# A helical minibinder against a Nitrospirota heptose phosphatase

A tryptophan on a short helix was the landmark of this site on D,D-heptose 1,7-bisphosphate phosphatase from Nitrospirota. Beside it lay a loop and a strand, and a 64-residue minibinder faced all three. The structures and every effect on binding described here came from computational prediction, with no laboratory measurement behind them.

Target sequence: MEGYTIFLDRDGTLNPDPGYIKSPDQFELFPGVAEALARLKLAGARLILITNQSGIARGLLSRHNLEAIHKKLRHLLSQAGATLDGIYFCPHHPDDGCRCRKPNRGMIDQAVQERGVDLGRSYVIGDHLRDIGLAKRVGARSVLVTTGVTRWQELEGLTDTHLIPDRVEASLTKAVDWLLSDVNRGALSRPE

Starting binder: MIFELLPYYSKEVQDMVKKLIKAFLAGDEEKLKELKFEVFNEFDVEEVKFIFKVVREFKEEYRR

Here is the predicted structure of the unmutated complex.
Amino acid sequence: MEGYTIFLDRDGTLNPDPGYIKSPDQFELFPGVAEALARLKLAGARLILITNQSGIARGLLSRHNLEAIHKKLRHLLSQAGATLDGIYFCPHHPDDGCRCRKPNRGMIDQAVQERGVDLGRSYVIGDHLRDIGLAKRVGARSVLVTTGVTRWQELEGLTDTHLIPDRVEASLTKAVDWLLSDVNRGALSRPE
Amino acid sequence: MIFELLPYYSKEVQDMVKKLIKAFLAGDEEKLKELKFEVFNEFDVEEVKFIFKVVREFKEEYRR
């Protein structure tokens, strides 16, 4: 996966989403996540976290709380041999009209500017339809995981083709299994 | 109405609709879940939208 970038959502994708996680003691990975990300790193992929954190604007946690959570995240990943190549978050309220809150592309645009990301060799993995919409906006491939907020009833009722995922998997681990298989067959040779 | 459009789709689309309806009528929740992943992962976006619309309209008519 050299030259490939995997944009990762946090809550509902890497870890259970109980609402607002406010401190490191409330943060734990789903089983197998750290090992799955280590497999992507071993294959040569770049891993970039992109997460909406409106709890900061709502006064539910501080930036220092978020940094401590992300320090624990990096520690848990390192125990499996995985690293994150970047962490981007949006601290704004949904009503603030910012450019960074997903599905706006500001966090991905910043990563492209700072790290030279090839969006044509990129995936967005998340549990919310906004992650799918973001992938479509930037020209990345999309993977929805069913471990988070999006339910089958919502997926089955989609009428907006820009929100239909390129792939749906039961977990991040399953998404990684597919990703490693898909890239090994090379880039898609024809449209589907 | 939507069922009248089914023959204009590929054999694969028609077969998937039949599989989903069969699993629904049998109450086979495990098979339904498996087939739903297959719909997203094996069909293009317009086919996905159509397959679920046909099955949804079948379910609505069946419940009447």
């Amino acid at each position: 996966m050299e030259g490939y970038t995997i944009f990762l959502d946090r809550d509902g994708t890497l870890n259970p989403d109980p609402g607002y996680i406010k401190s490191p003691d409330q943060f734990e990975l789903f089983p197998g996540v750290a090992e799955a990300l280590a497999r992507l790193k071993l294959a040569g992929a770049r891993l970039i976290l992109i997460t909406n954190q409106s709890g900061i604007a709502r006064g539910l946690l501080s930036r220092h709380n978020l940094e401590a959570i992300h320090k624990k995240l990096r520690h848990l990943l390192s125990q499996a041999g995985a690293t994150l190549d970047g962490i981007y978050f949006c601290p704004h309220h949904p009503d603030d009209g910012c450019r960074c809150r997903k599905p706006n592309r500001g966090m991905i645009d910043q990563a492209v500017q700072e790290r030279g990301v090839d969006l044509g060799r990129s995936y967005v993995i998340g549990d919310h339809l906004r992650d799918i919409g973001l992938a479509k906006r930037v020209g990345a491939r999309s993977v929805l995981v069913t471990t988070g907020v999006t339910r089958w009833q919502e997926l089955e009722g989609l009428t907006d083709t820009h929100l239909i995922p390129d792939r749906v998997e039961a977990s991040l681990t399953k998404a990684v299994d597919w990703l490693l298989s898909d890239v090994n067959r090379g880039a898609l040779s024809r449209p589907e | 109405m939507i069922f009248e459009l089914l023959p204009y789709y590929s054999k694969e689309v028609q077969d998937m609709v039949k599989k989903l309806i069969k699993a629904f009528l049998a109450g086979d929740e495990e098979k339904l879940k498996e087939l739903k992943f297959e719909v997203f992962n094996e069909f293009d976006v317009e086919e996905v939208k159509f397959i679920f619309k046909v099955v949804r309209e079948f379910k609505e008519e069946y419940r009447r």

The binder's third helix set Lys36, Phe37 and Phe40 against the target's Trp152, and Asn41 against the strand from Arg167 to Glu169. Its fourth helix followed the target's Glu156 and the loop holding Thr159 and Ile164. Each round applied substitutions to the incumbent, the best design up to that point. Substituted residues are always the binder's.

## The aromatic contacts beside Trp152

Round 1 changed Phe37 to Ile and Phe52 to Glu, and predicted binding was much weaker. The variant could not be placed reliably on the target. Phe37 had spanned the target's Thr146, Trp152, Val168, Glu169 and Ala170, while Phe52 had rested on Glu156. A smaller side chain at 37 or an acid facing an acid could have been responsible.

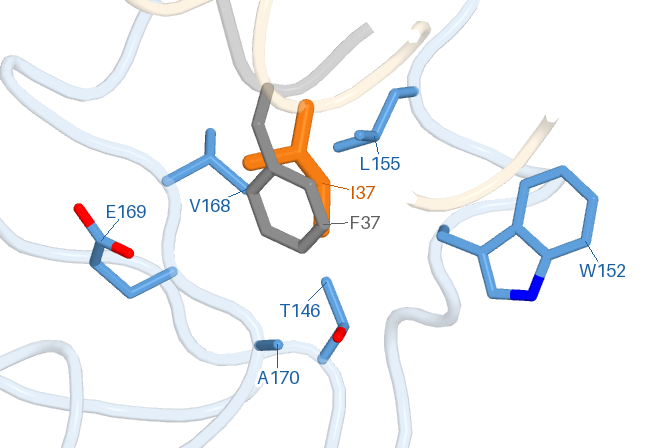
Phe37 to Ile near the target's Thr146, Trp152 and Val168, with the old side chain gray, the new one orange and target residues blue. Only one of the repeated predictions is pictured each time, with dashes for its possible hydrogen bonds; only those that persist from model to model count as bonds in the text.

In round 2, Phe40 to Ile with Asn41 to Tyr also weakened predicted binding sharply, leaving no trustworthy pose. Phe40 had covered a hydrophobic patch formed by the target's Trp152, Leu155, Ile164, Pro165 and Val168. Asn41 had touched Arg167 and hydrogen-bonded to the Val168 backbone, a geometry the much longer tyrosine was unlikely to reproduce.

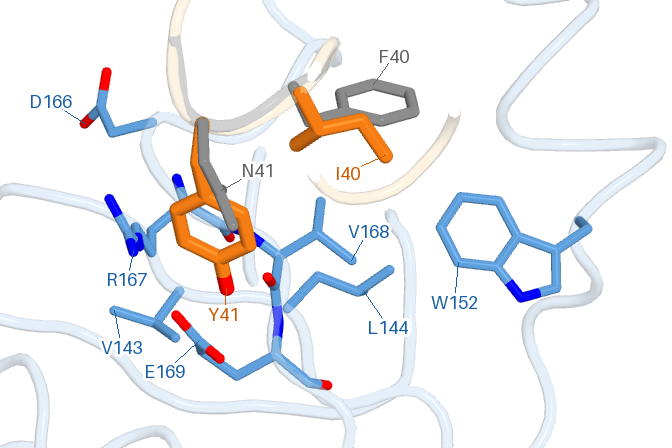
Phe40 to Ile and Asn41 to Tyr, laid onto the earlier pose, near the target's Trp152, Arg167 and Val168.

Round 3 paired Phe40 to Val with Phe52 to Met. Predicted binding fell far below the incumbent's, and the pose was again uncertain. Both substitutions kept hydrophobic character, but valine probably covered too little of the patch. Methionine's share of the loss was unknown.

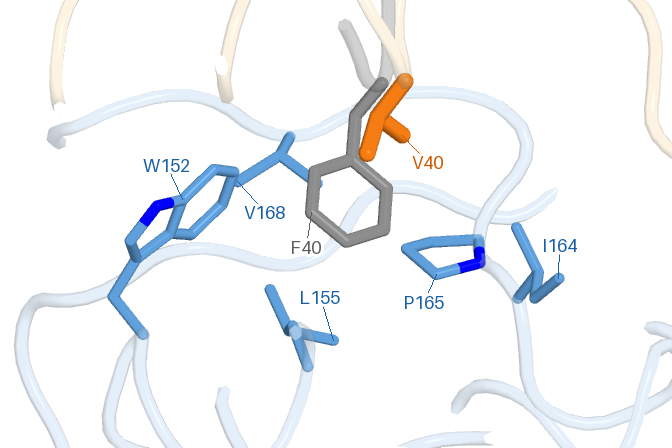
Phe40 to Val beside the target's Trp152, Leu155, Ile164, Pro165 and Val168.

## The polar rim

Round 4 introduced Leu32 to Glu, Lys33 to Glu and Val45 to Lys, giving stronger predicted binding and a new incumbent. Lys45 kept valine's contacts with the target's Thr161 and Ile164, then added a hydrogen bond to the Ile164 backbone and a salt bridge to Asp166. Lysine's hydrocarbon stem and charged tip suited that mixed surface. Glu33 lay against Trp152 and hydrogen-bonded to it, where lysine had only grazed it. Position 32 made no lasting contact before or after. The gain could not be assigned to any single substitution.

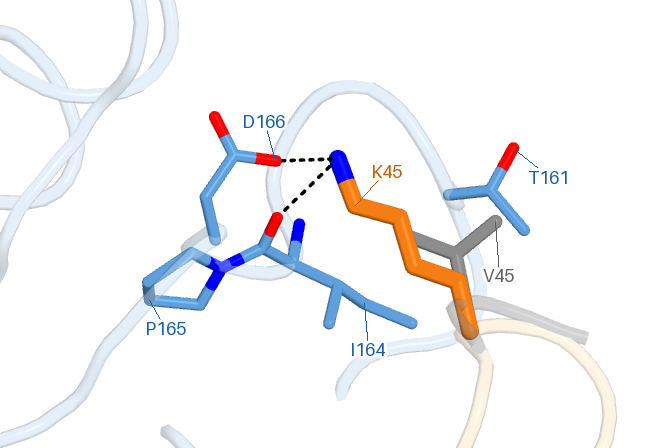
Val45 to Lys beside the target's Thr161, Ile164 and Asp166.

With Lys36 to Leu and Phe52 to His in round 5, predicted binding became far weaker. No dependable pose emerged. Lys36 had lain along the target's Trp152 and formed a salt bridge with Glu156, which Phe52 also touched. Leucine could not keep that bridge, but the cause of the loss remained unresolved.

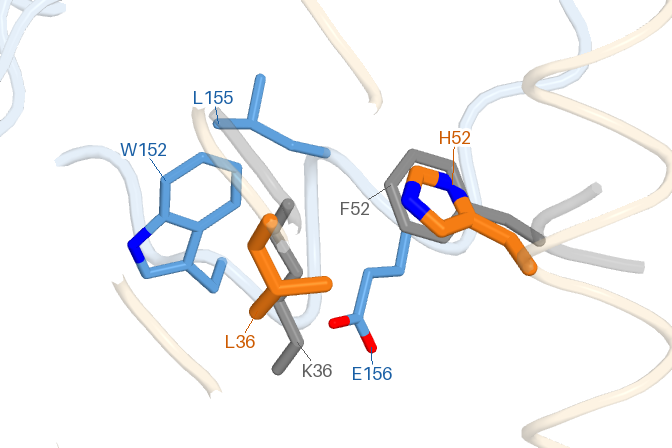
Lys36 to Leu and Phe52 to His near the target's Trp152, Leu155 and Glu156.

Round 6 combined Glu33 to Trp, Asn41 to Asp and Lys59 to Asn, and predicted binding dropped steeply. The variant's placement was unreliable. Glu33 had been hydrogen-bonded to the target's Trp152, whereas Lys59 had hardly reached Glu156. Aspartate matches asparagine in size but lacks its hydrogen-bond donor, which may have mattered at the Val168 backbone.

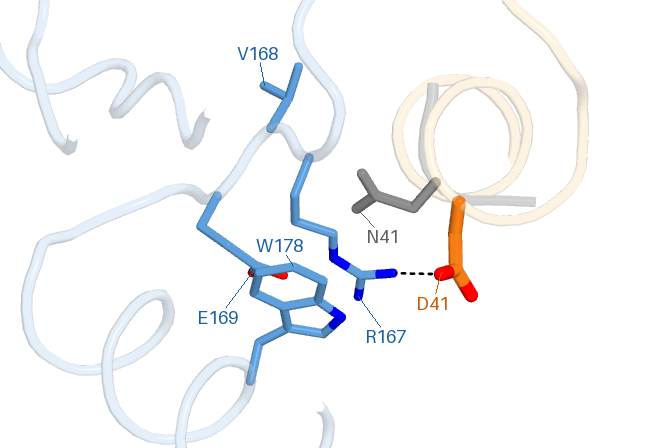
Asn41 to Asp beside the target's Arg167, Val168 and Glu169.

## The loop from Leu158 to Asp166

Leu5 to Glu, Lys49 to Val and Phe52 to Asn made predicted binding stronger in round 7, and this variant became the incumbent. Lys49 had touched the target's Thr159, Thr161 and Ile164 and hydrogen-bonded to the Thr159 backbone. Val49 kept only the contacts with Thr159 and Ile164, while the binder's Val48 newly met Ile164. Asn52 still touched Glu156, and position 5 stayed clear of the target. Smaller side chains may have let the fourth helix settle against the loop, though none was tested alone.

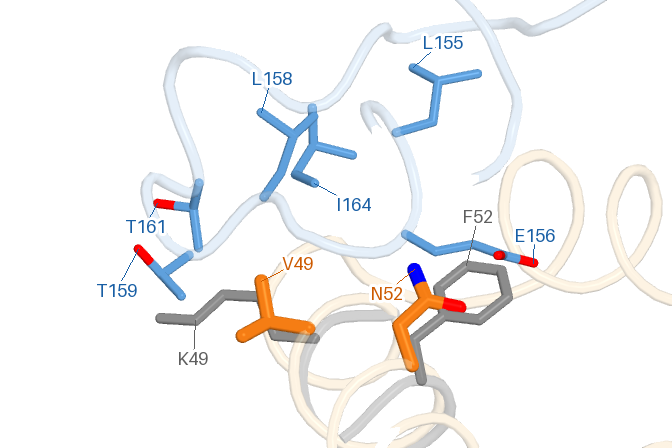
Lys49 to Val and Phe52 to Asn near the target's Glu156, Thr159 and Ile164.

Round 8 tried Glu46 to Tyr and Val49 to His, with much weaker predicted binding. Tyr46 leaned on the target's Thr161, which glutamate had merely brushed. His49 hydrogen-bonded to the Leu158 backbone and touched Thr159 and Thr161, but lost Ile164. The added polar contact apparently did not compensate for giving up a hydrophobic one, although the tyrosine might also have hurt.

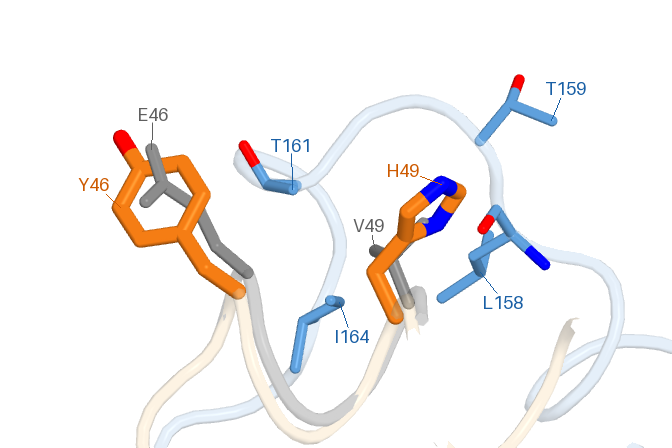
Val49 to His and Glu46 to Tyr near the target's Leu158, Thr159, Thr161 and Ile164.

## The hydrophobic patch and the strand

Round 9 brought together Phe40 to Ile, Asn41 to His and Glu46 to Tyr. Predicted binding weakened greatly, and no credible pose remained. As in round 2, the ring over the patch and the amide at the target's Val168 backbone were replaced together, so their effects could not be separated.

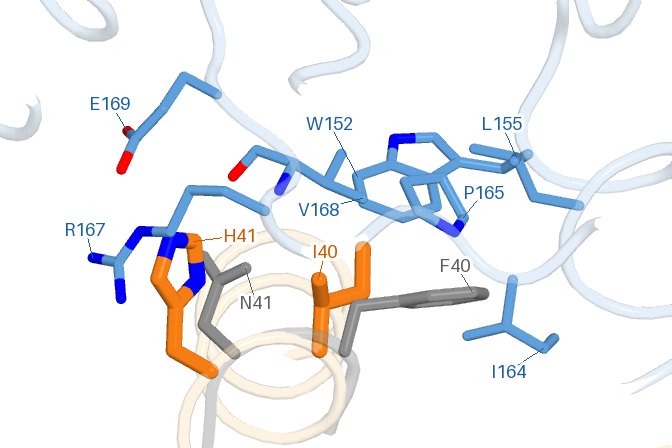
Phe40 to Ile and Asn41 to His, laid onto the earlier pose, near the target's Leu155, Ile164, Arg167 and Val168.

For Glu33 to Lys with Phe37 to Trp, in round 10, predicted binding was far weaker. Lys33 lost the hydrogen bond and steady contact with the target's Trp152. Trp37 retained Trp152, Val168, Glu169 and Ala170 but no longer met Thr146, suggesting that the larger ring sat differently without fitting better.

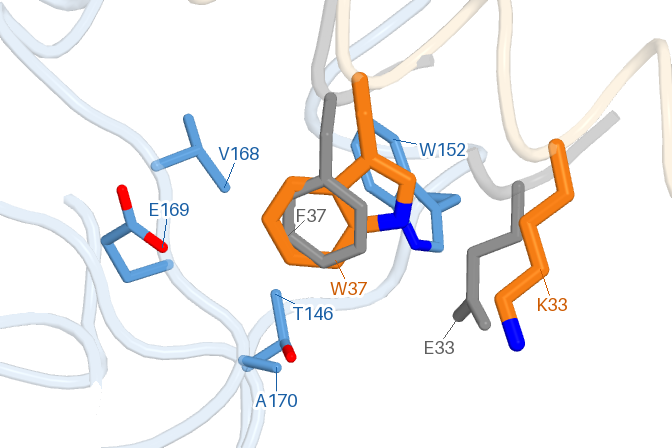
Phe37 to Trp and Glu33 to Lys near the target's Thr146, Trp152 and Val168.

Round 11, Phe40 to Ile and Val49 to Phe, produced a large decline in predicted binding. Ile40 reached most of the patch but missed the target's Pro165. Phe49 added Leu158 and Thr161 to valine's contacts, and the binder's Glu42 gained a salt bridge with Arg167. The contacts did not readily explain so large a loss, though poorer filling of the patch was plausible.

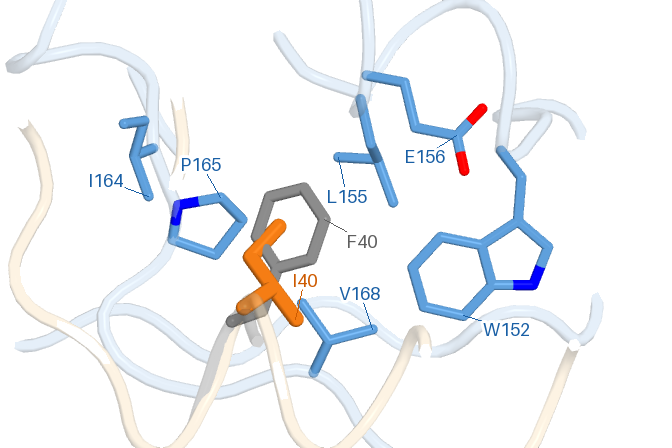
Phe40 to Ile beside the target's Leu155, Ile164, Pro165 and Val168.

Phe37 to Ile, Phe40 to His and Arg56 to Ala left predicted binding much weaker in round 12. Ile37 lost the target's Glu169, and the more polar His40 retained only Leu155 and Val168. Ala56 gave up arginine's hydrogen bond to the Glu156 backbone, and the binder's Glu33 lost its bond to Trp152. The interface had thinned along both helices.

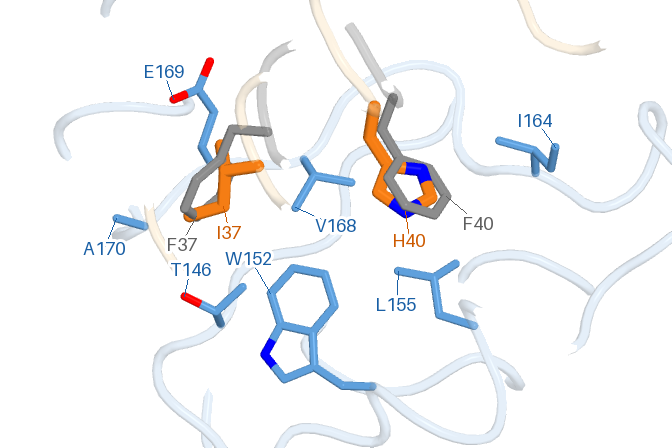
Phe37 to Ile and Phe40 to His near the target's Trp152, Leu155, Val168 and Glu169.

## Around Glu156 and Ile164

Round 13 changed Lys36 to Phe, Phe40 to Tyr and Val48 to Phe, and predicted binding was far below the incumbent's. The complex could not be modelled with confidence. The original residues had covered the target's Glu156, the patch and Ile164, respectively. Every replacement added bulk, so crowding was a reasonable suspicion, as was tyrosine's hydroxyl on a nonpolar surface.

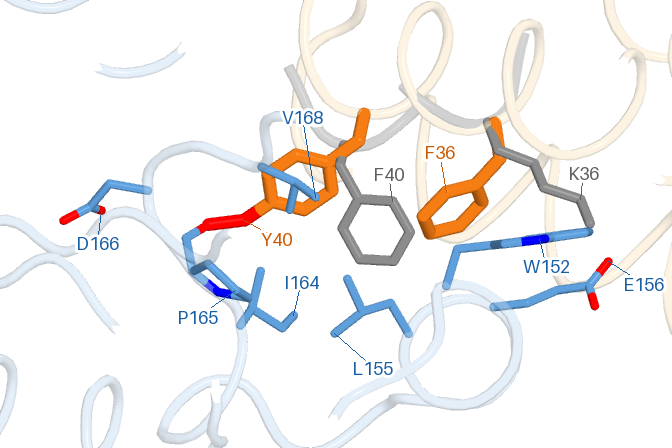
Phe40 to Tyr and Lys36 to Phe near the target's Trp152, Glu156 and Ile164.

In round 14, Asn41 to Ser, Lys45 to Ile and Arg56 to Lys weakened predicted binding severely. The pose was indeterminate. The original side chains had hydrogen-bonded to the target's backbone at Val168, Ile164 and Glu156, respectively. Isoleucine could supply neither that bond nor the Asp166 salt bridge, and the shorter serine and lysine may have fallen short of their partners.

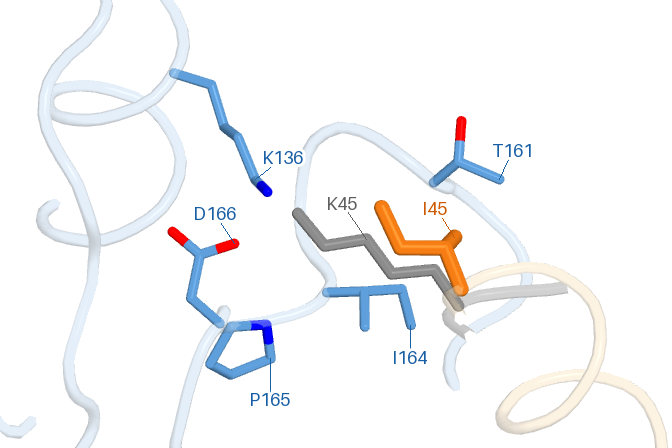
Lys45 to Ile near the target's Lys136, Ile164 and Asp166.

Round 15 substituted Ile2 to Ala and Lys36 to Val; predicted binding was stronger, and the variant replaced the incumbent. Position 2 made no steady contact either way. Val36 gave up the salt bridge but kept the target's Trp152 and Glu156 and added Leu155. The binder's Glu29 and Glu32 now met Trp152, while Phe37 and Phe40 left it and Glu33 lost its hydrogen bond. Glu32 also came near the like-charged Glu156. Compact valine may have allowed a reseating that leucine and phenylalanine did not, but each came with other substitutions.

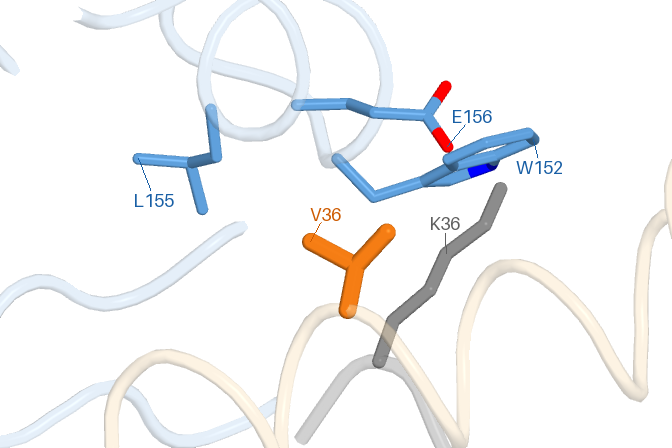
Lys36 to Val beside the target's Trp152, Leu155 and Glu156.

## The assembled interface

The round 15 design was the best overall, with a confidently modelled interface and far stronger predicted binding than the start. It carried the substitutions from rounds 4, 7 and 15. In this complex, the binder's Asn52 hydrogen-bonded to the target's Leu155 and Leu158 backbones, and Lys59 formed a salt bridge with Glu156.

Final binder: MAFEELPYYSKEVQDMVKKLIKAFLAGDEEKEEELVFEVFNEFDKEEVVFINKVVREFKEEYRR

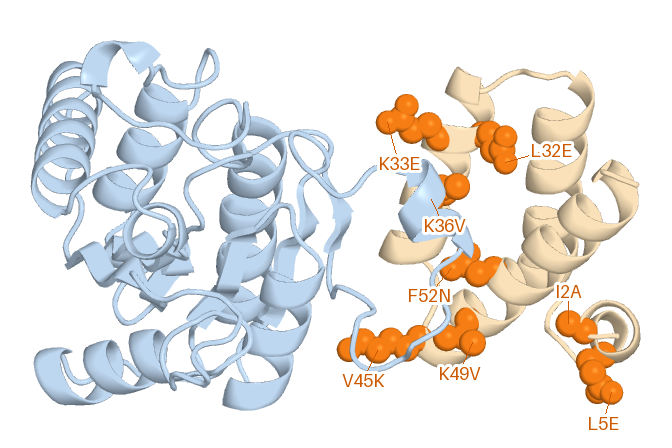
The whole final complex, with the target pale blue, the binder pale orange and side chains that differ from the start as orange spheres.

## What the target asks of a binder

The predictions favored phenylalanine at binder position 37, across the target's Thr146 and Val168 to Ala170, and at 40, over Leu155, Ile164, Pro165 and Val168. They also favored Asn41 at the Val168 backbone. Every variant replacing one of these had much weaker predicted binding, though always alongside other substitutions.

Around that core, the preferred binder residues were compact valines at 36, 48 and 49, Lys45 toward the target's Asp166, Glu33 against Trp152, and a small polar Asn52 near the backbone of Leu155 and Leu158. The combinations to avoid were those that shrank, enlarged or added polarity to the core phenylalanines, put rings at 36, 48 or 49, or removed several backbone hydrogen bonds at once.